A nanobody against ferrous iron transport protein A

The surface this nanobody covers on bacterial ferrous iron transport protein A runs from a loop near the start of the chain, past a short helix and across neighbouring strands, to the tail at the far end. It mixes exposed hydrophobic side chains with several acidic ones.

The target sequence: MSDQCHLACSLLELSPGQEGVVDTLEVEPEDNGRLLRLGLTPGRRITLMRKGHGCIISTAGARIAIDERLAAKIYIVREEEIRQ

The starting nanobody: QVQLVESGGGLVQAGGSLRLSCAASGRISSILAMGWFRQAPGKERDIVAAIYRNIGIPYYADSVKGRFTISRDNAKNTVYLQMNSLKPEDTAVYYCNARVRSEDGLRPYDSWGQGTQVTVSS

This is the structural model for those sequences.
């Protein structure tokens, strides 16, 4: 494991190209509803496409821009931790 | 703050079994995931198994799959690692880890136990 994130990494802690599954969203109710409508719920598979101040993820063939504030509070189980 | 206390390590012969326990205390509701890591002398600390808040399938490293089982007792805030069919290669210090959301809601942090030695003799 690296000296960065060991378990339950946020979107901001991933590197472009990494995949995983959404586990936990620790966001305000207003934001949670918006993310739900975009299909970002526990169990959803995502790929981090690009990172800057926020990030662009790919899910179900769609690309979604997520600002830095929200990306820091969306926690992912990485693909290497899932495939067995 | 989250404190983790491991127990259950020891010396065992190859083919034997041990059960490790990791009792969590403090800000339990802030724990996002828990897992076991191990570090043999001269090697890096490697993940062994993990259990997550919402995803129901635990993770296992290939080297332990089928031999080790991670489980959680929410009433006791304790995570267990049942280690069966132990091999000399499993000899290491085993660390419990929790990924914890900070009080200010910003960057989460890792909480680690002090470690428990597991030694498997041939």
């Amino acid at each position: 494991m690296s000296d960065q994130c060991h378990l339950a990494c946020s979107l901001l802690e991933l590197s472009p190209g990494q995949e995983g599954v959404v586990d936990t969203l620790e966001v305000e109710p207003e934001d949670n509803g918006r993310l739900l409508r975009l299909g970002l719920t526990p169990g959803r598979r995502i790929t981090l496409m690009r990172k800057g101040h926020g990030c662009i993820i790919s899910t179900a063939g769609a690309r979604i821009a997520i600002d830095e504030r929200l990306a820091a509070k969306i926690y992912i189980v990485r693909e290497e931790e899932i495939r067995q | 703050q989250v404190q983790l206390v491991e127990s259950g390590g020891g010396l065992v012969q190859a083919g034997g079994s041990l059960r490790l326990s990791c009792a969590a205390s403090g800000r339990i509701s802030s724990i996002l995931a828990m897992g076991w890591f191990r570090q043999a002398p001269g090697k890096e600390r490697d993940i062994v198994a993990a259990i997550y808040r919402n995803i129901g399938i635990p993770y296992y490293a290939d080297s332990v799959k089928g031999r080790f089982t991670i489980s959680r007792d929410n009433a006791k805030n304790t995570v267990y690692l049942q280690m069966n069919s132990l091999k000399p290669e499993d000899t290491a210090v085993y660390y419990c880890n929790a990924r914890v959301r900070s009080e200010d809601g910003l960057r989460p942090y890792d909480s680690w136990g002090q470690g428990t030695q597991v030694t498997v003799s041939s």

Residues are numbered sequentially along each chain, without an antibody numbering scheme. Nothing here has been tested at the bench: the structures and all effects on binding are computed predictions.

At the outset, the nanobody's CDR2 lies along the target's V21, D23, T24 and V77 and reaches E26 and E81. CDR1, CDR3 and part of the framework gather around the target's H6, L7 and Y75, with CDR3 also meeting E13 and E26. Each step makes substitutions in the reference, meaning the best design so far, and is compared with it.

1. What happens with M34L, in CDR1, where the methionine only grazes the target's L7? The variant ranks higher and becomes the reference. Leucine is just as marginal a neighbour of L7, but the nanobody's L32 now rests against the target's A8. The benefit may be indirect, with a branched, less flexible side chain settling the loop.

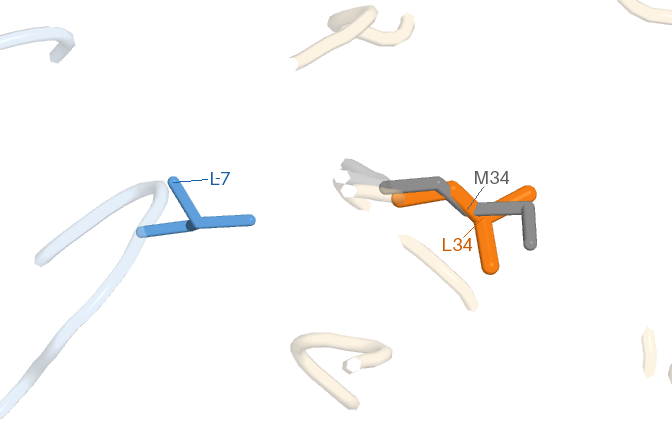
M34L beside the target's L7, with the old side chain in gray, the new one in orange and target residues in blue. In every panel, a dashed line is a polar contact in that particular model; the description keeps to bonds found in a majority of the models.

2. In CDR2, N54 lies against the target's D23 and hydrogen bonds to both D23 and T24, so how does N54S fare? It ranks lower, and asparagine stays. Serine preserves the bonds to D23 but not the one to T24, and the nanobody's L32 loses touch with A8. The shorter side chain probably cannot span both target residues.

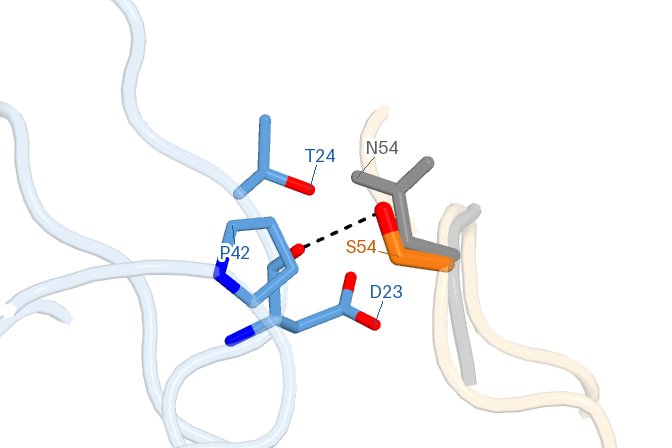
N54S with the target's D23, T24 and P42.

3. Suppose S30G and R53K are made together: what follows? S30, in CDR1, has no lasting contact with the target, while R53, in CDR2, leans on the target's T24 and forms a salt bridge with E26. The pair ranks higher, and both substitutions are carried forward. Lysine keeps the salt bridge and lets go of T24, and glycine makes no regular contact. Elsewhere, the nanobody's F37 meets the target's M1, S102 bonds through its backbone to K73, and L106 reaches L12, although R99 eases off A8. Better seating of CDR3 could explain the gain, but neither substitution can be credited alone.

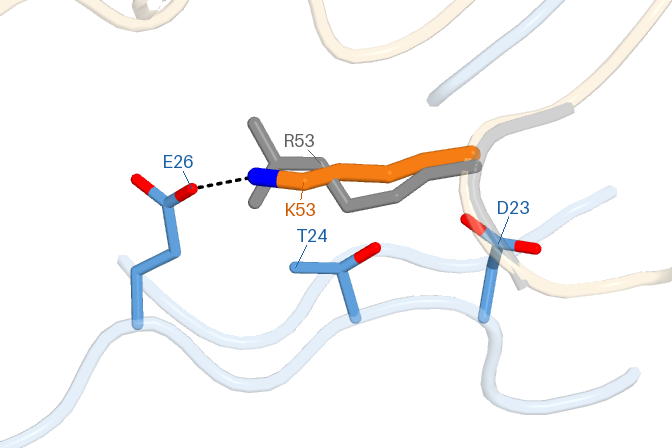
R53K with the target's D23, T24 and E26.

4. What does R107L do in CDR3, where the arginine rests against the target's E13? The ranking is about the same, so the reference is unchanged. Leucine touches both L12 and E13, while the nanobody's F37 loses the target's M1. The arginine had no salt bridge to give up, which may be why a hydrophobic replacement is tolerated.

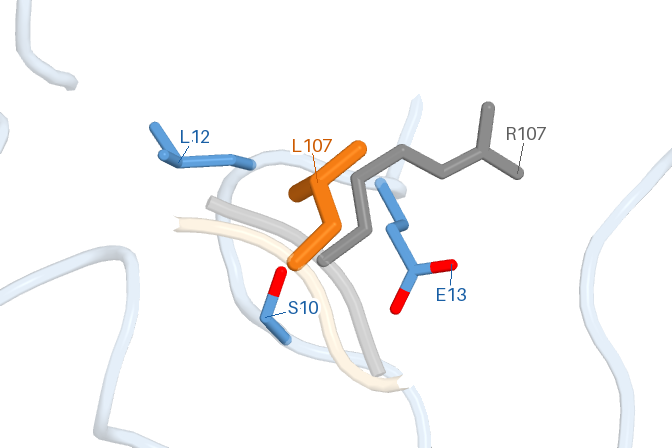
R107L with the target's S10, L12 and E13.

5. R101, also in CDR3, lies against the target's E26 and forms a salt bridge with it; what is the effect of R101Y? This design ranks far lower and is set aside. Tyrosine touches E26 and Y75 but has no charge to offer, and the backbone bond from the nanobody's S102 to the target's K73 disappears as well. The likely lesson is that a ring's extra contact cannot replace a positive charge beside E26, even with the nanobody's K53 nearby.

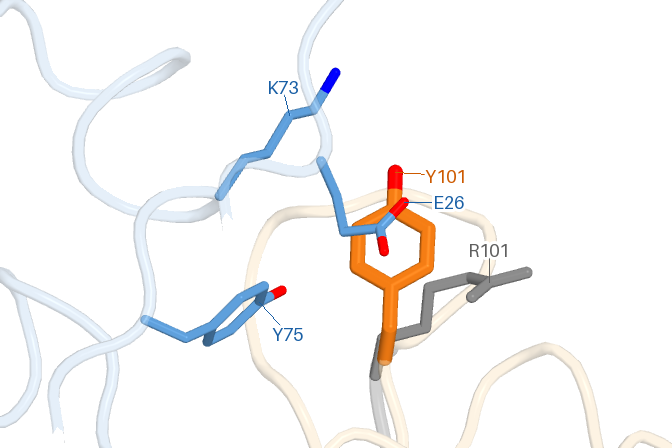
R101Y with the target's E26, K73 and Y75.

6. Now consider R99, a CDR3 residue that touches the target's L7, hydrogen bonds to the backbone of A8 and pairs with the charge of E13: what comes of R99K? It ranks about level with the reference, which keeps its arginine. Lysine lies along L7 and A8 with neither the hydrogen bond nor the salt bridge. Meanwhile the nanobody's N97 gains the target's L7, R101 gains Y75, and the backbone of L106 bonds to S10, though F37 and L106 each shed a contact. Either the gains compensate, or this salt bridge matters less than its appearance suggests.

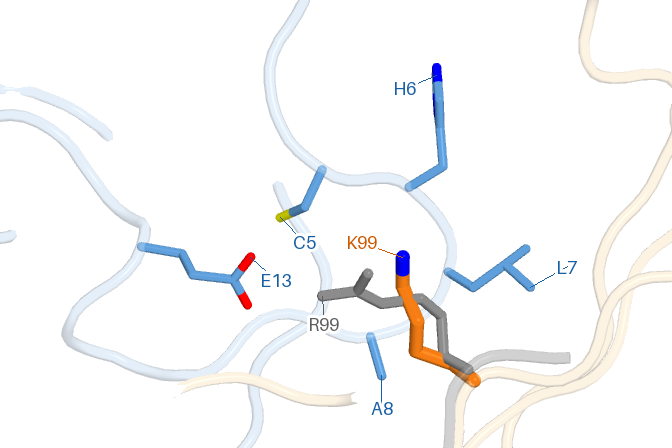
R99K with the target's C5, H6, L7, A8 and E13.

7. Where do G30S and P108L lead, when the first restores serine at a CDR1 position clear of the target and the second replaces a CDR3 proline resting on the target's Y75? Together they rank far lower, and neither is kept. Serine still stays clear, and leucine touches C9 as well as Y75. Contacts shift widely, and the nanobody's Y52 loses its hydrogen bond to the target's E81. Proline may hold CDR3 in a useful shape, but the loss of glycine could also contribute.

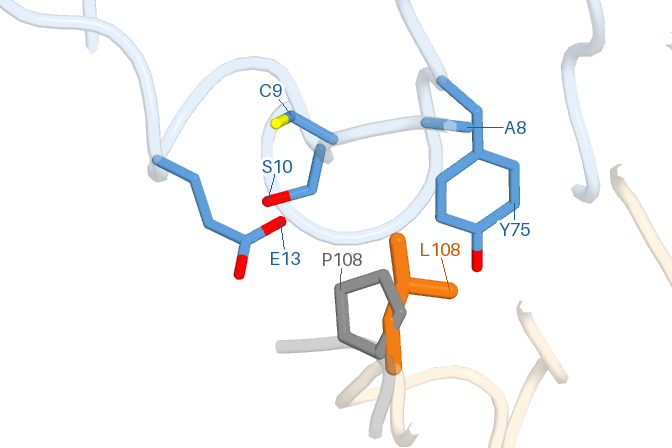
P108L with the target's A8, C9, S10, E13 and Y75.

8. What if G56E, at a CDR2 position with no regular target contact, accompanies R107L, which again replaces the arginine lying against the target's E13? The combination ranks higher and takes over as the reference. Leucine covers L12 and E13 as before, the nanobody's N97 picks up the target's L7, and the new glutamate finds no consistent partner. Since R107L alone made no real difference in step 4, the gain seems to need G56E, by itself or in combination. The contacts do not show why.

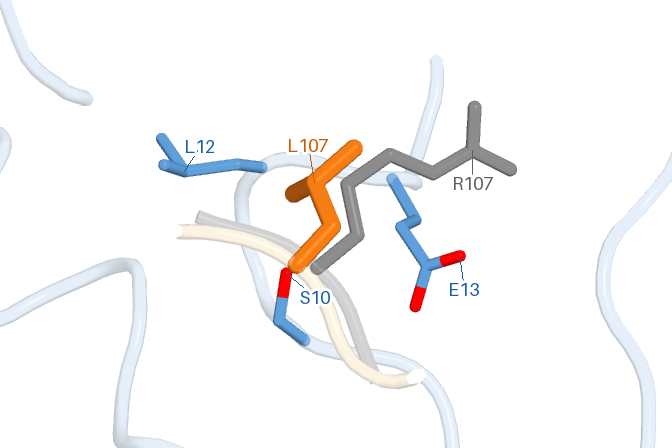
R107L with the target's S10, L12 and E13.

9. Back at N54, with its hydrogen bonds to the target's D23 and T24, how does the similarly shaped side chain of N54D do? It ranks far lower, so asparagine remains. Aspartate keeps the bond made by its own backbone, but loses those to T24 and to the backbone of D23, and sets a negative charge beside D23. Unlike asparagine or serine, it normally cannot donate a side-chain hydrogen bond. That and the charge repulsion probably explain why it costs more than serine did.

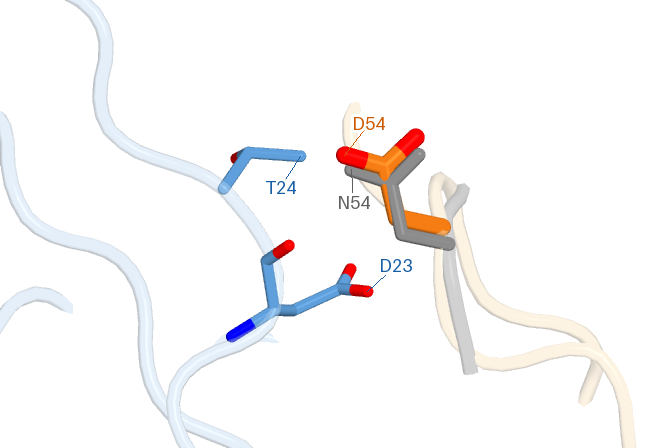
N54D with the target's D23 and T24.

10. Y59 in CDR2 lies against the target's E81 and Q84, and N97 in CDR3 against L7; what results from Y59N with N97S? The design ranks lower and is dropped. Both smaller side chains fall back, merely brushing E81 and L7 respectively. The hydrogen bonds from the nanobody's Y52 to E81 and from S102 to K73 also go. Thinner coverage is a plausible cause, though the cost cannot be divided between the two sites.

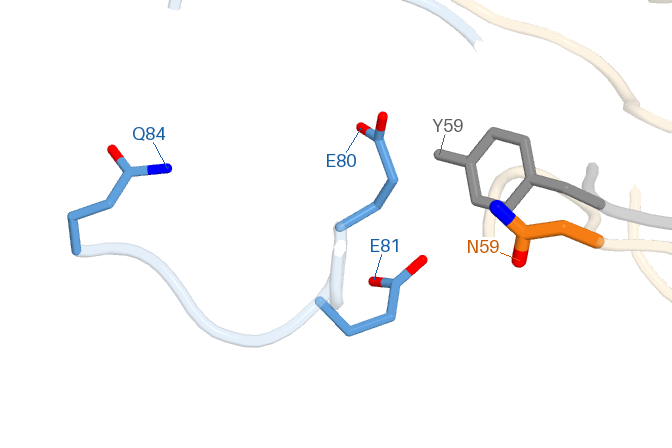
Y59N with the target's E80, E81 and Q84.

11. How do Y52F and P108L work out as a pair? In CDR2, Y52 touches the target's L7 and V77 and hydrogen bonds to E81, while P108 sits against E13 and Y75. This variant ranks far lower, leaving the reference in place. Phenylalanine, lacking the hydroxyl, retains only V77, and leucine again meets C9 and Y75. The nanobody's F37 slips from the target's H6 to C5, and K53 loses its backbone bond to D23. P108L has now appeared in two large declines, which casts suspicion on it, but the missing hydroxyl may matter too.

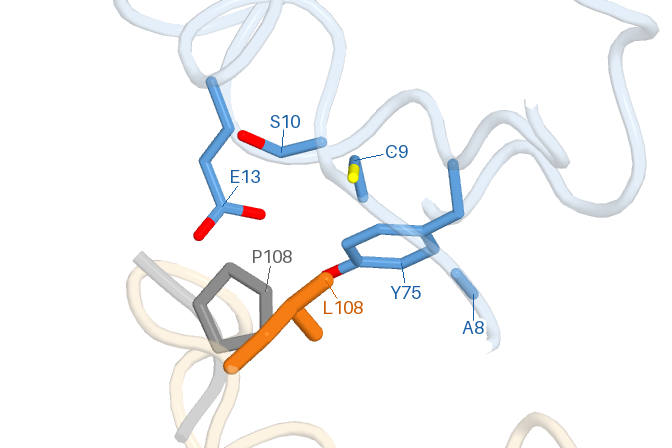
P108L with the target's A8, C9, S10, E13 and Y75.

12. And what about Y52W alone, a larger ring in place of the tyrosine that links the target's L7, V77 and E81? It ranks lower, and tyrosine is retained. Tryptophan still touches V77 and hydrogen bonds to the backbone of L7, but the bond to E81 is gone. Despite some new contacts nearby, the nanobody's F37, K53 and N97 lose their links to H6, D23 and L7 respectively. Tyrosine appears to have the size and the hydroxyl placement this site suits.

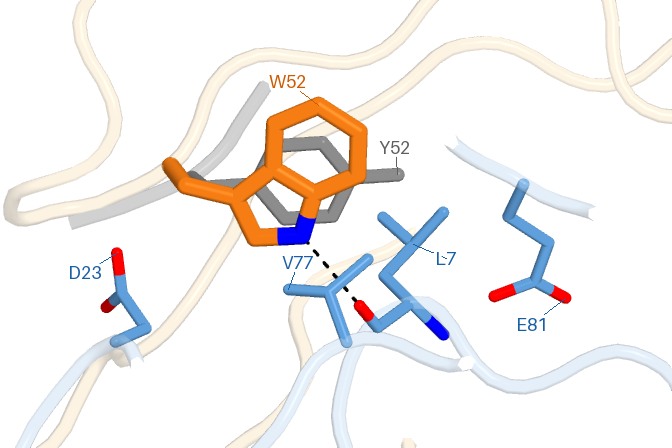
Y52W with the target's L7, D23, V77 and E81.

13. What do Y59F and R99Y bring, given that Y59 rests on the target's E81 and Q84, and R99 engages L7, A8 and the charge of E13? They rank far lower and are not adopted. Phenylalanine keeps both of the old contacts at position 59. The new tyrosine spreads over H6, A8 and C9 and hydrogen bonds to E13 and the backbone of S10, while the nanobody's F37 loses H6 and Y52 loses its bond to E81. Lysine did without the salt bridge in step 6, so a bulky, neutral ring disturbing its neighbours is a likelier explanation, though Y59F is not cleared.

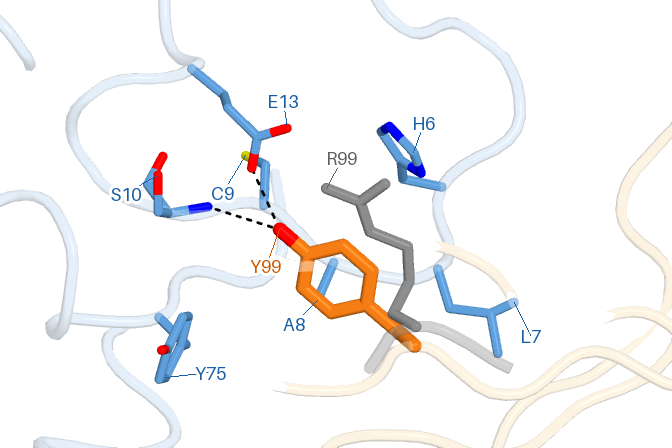
R99Y with the target's H6, L7, A8, C9, S10, E13 and Y75.

14. G35, in CDR1, only skims the target's L7, and Y52 spans L7, V77 and E81; what is the result of G35L with Y52F? The pair ranks far lower and is discarded. No reliable binding arrangement is predicted, so there are no new contacts to read. Leucine may crowd the space that glycine leaves beside L7, but Y52F also removes the hydroxyl, and their effects cannot be separated.

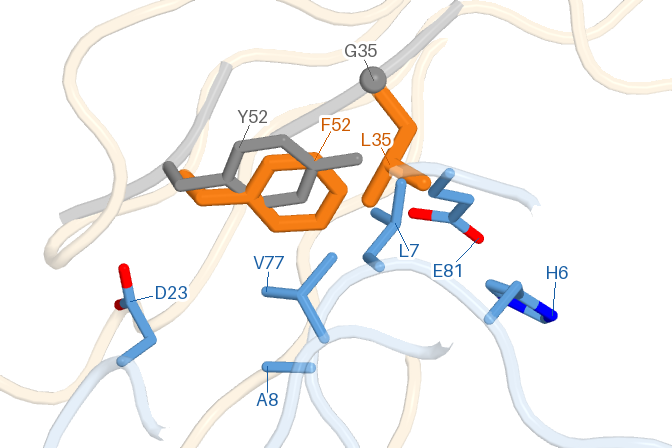
Y52F and G35L, overlaid on the reference's pose, with the target's H6, L7, A8, D23, V77 and E81.

15. Within CDR1, L32 lies against the target's Y75 and L34 sits at the fringe of L7, so what do L32E and L34F change? The result ranks far lower, and both leucines stay. Glutamate keeps touching Y75 and hydrogen bonds to T24, but brings its charge close to the acidic D23 and E26. Phenylalanine remains peripheral to L7, and several CDR3 contacts rearrange. Repulsion would fit what N54D showed, although the larger ring at position 34 might also strain the loop.

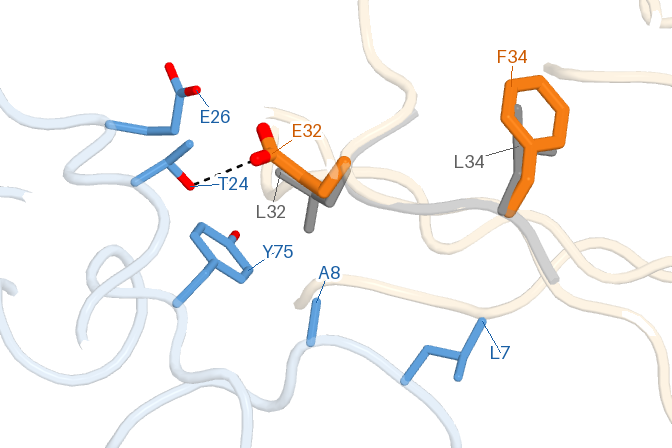
L32E and L34F with the target's L7, A8, T24, E26 and Y75.

16. What becomes of the design with I55G, in CDR2, where isoleucine nestles against the target's V21, D23 and V77 and bonds to D23 through its backbone? It ranks far lower, and the reference stands. Glycine keeps the backbone bond but none of the side-chain contacts, and the nanobody's K53 loses its own backbone bond to D23. Uncovering the two valines probably removes a hydrophobic anchor, and glycine may loosen the loop as well.

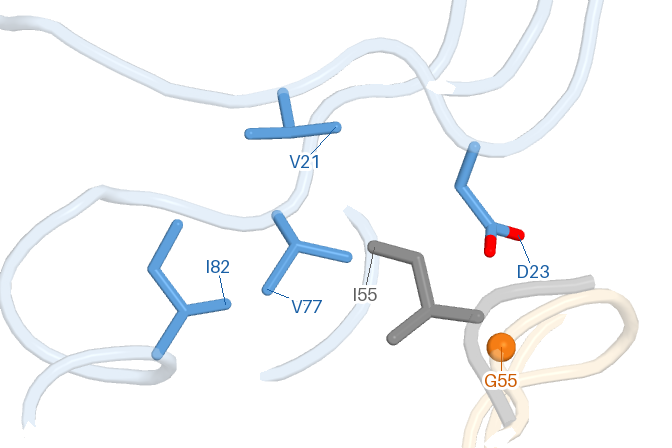
I55G with the target's V21, D23, V77 and I82.

The best design overall is the one from step 8, carrying S30G, M34L, R53K, G56E and R107L. It ranks far higher than the starting nanobody, and its interface is predicted with confidence.

Its sequence: QVQLVESGGGLVQAGGSLRLSCAASGRISGILALGWFRQAPGKERDIVAAIYKNIEIPYYADSVKGRFTISRDNAKNTVYLQMNSLKPEDTAVYYCNARVRSEDGLLPYDSWGQGTQVTVSS

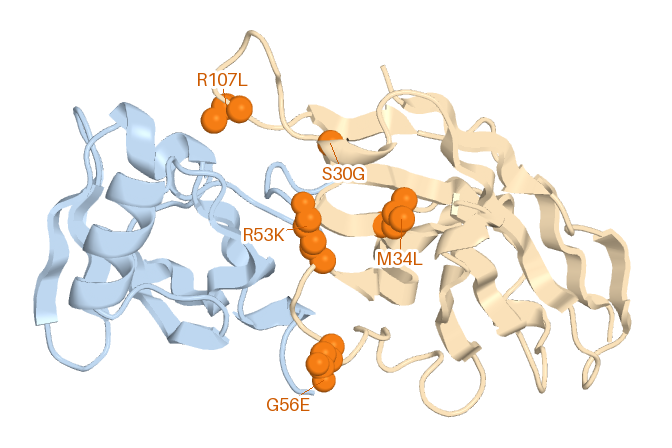
The whole final complex, with the target in pale blue, the nanobody in pale orange and the side chains that differ from the start as orange spheres.

What, then, does this target want from a binder? The predictions favor a CDR2 fitted closely to the strands: a hydrophobic side chain such as isoleucine at 55 over the target's V21 and V77, a neutral hydrogen-bond donor at 54 long enough to serve both D23 and T24, and tyrosine at 52 reaching E81. They favor positive charge at the target's E26, most clearly from the nanobody's R101, with K53 alongside. Position 99 accepts either arginine or lysine, and leucine suits 34 and is accommodated at 107, next to the target's L12.

With less certainty, because the evidence comes from paired substitutions, they favor keeping L32 and P108 against the target's Y75, an aromatic ring at 59 by its tail, and glycine at 35 and asparagine at 97 beside L7. The things to avoid are negative charge near the target's D23 and E26, stripping the side chain from 55, and aromatic replacements at 101 and probably 99, where added contacts bring no improvement in predicted binding.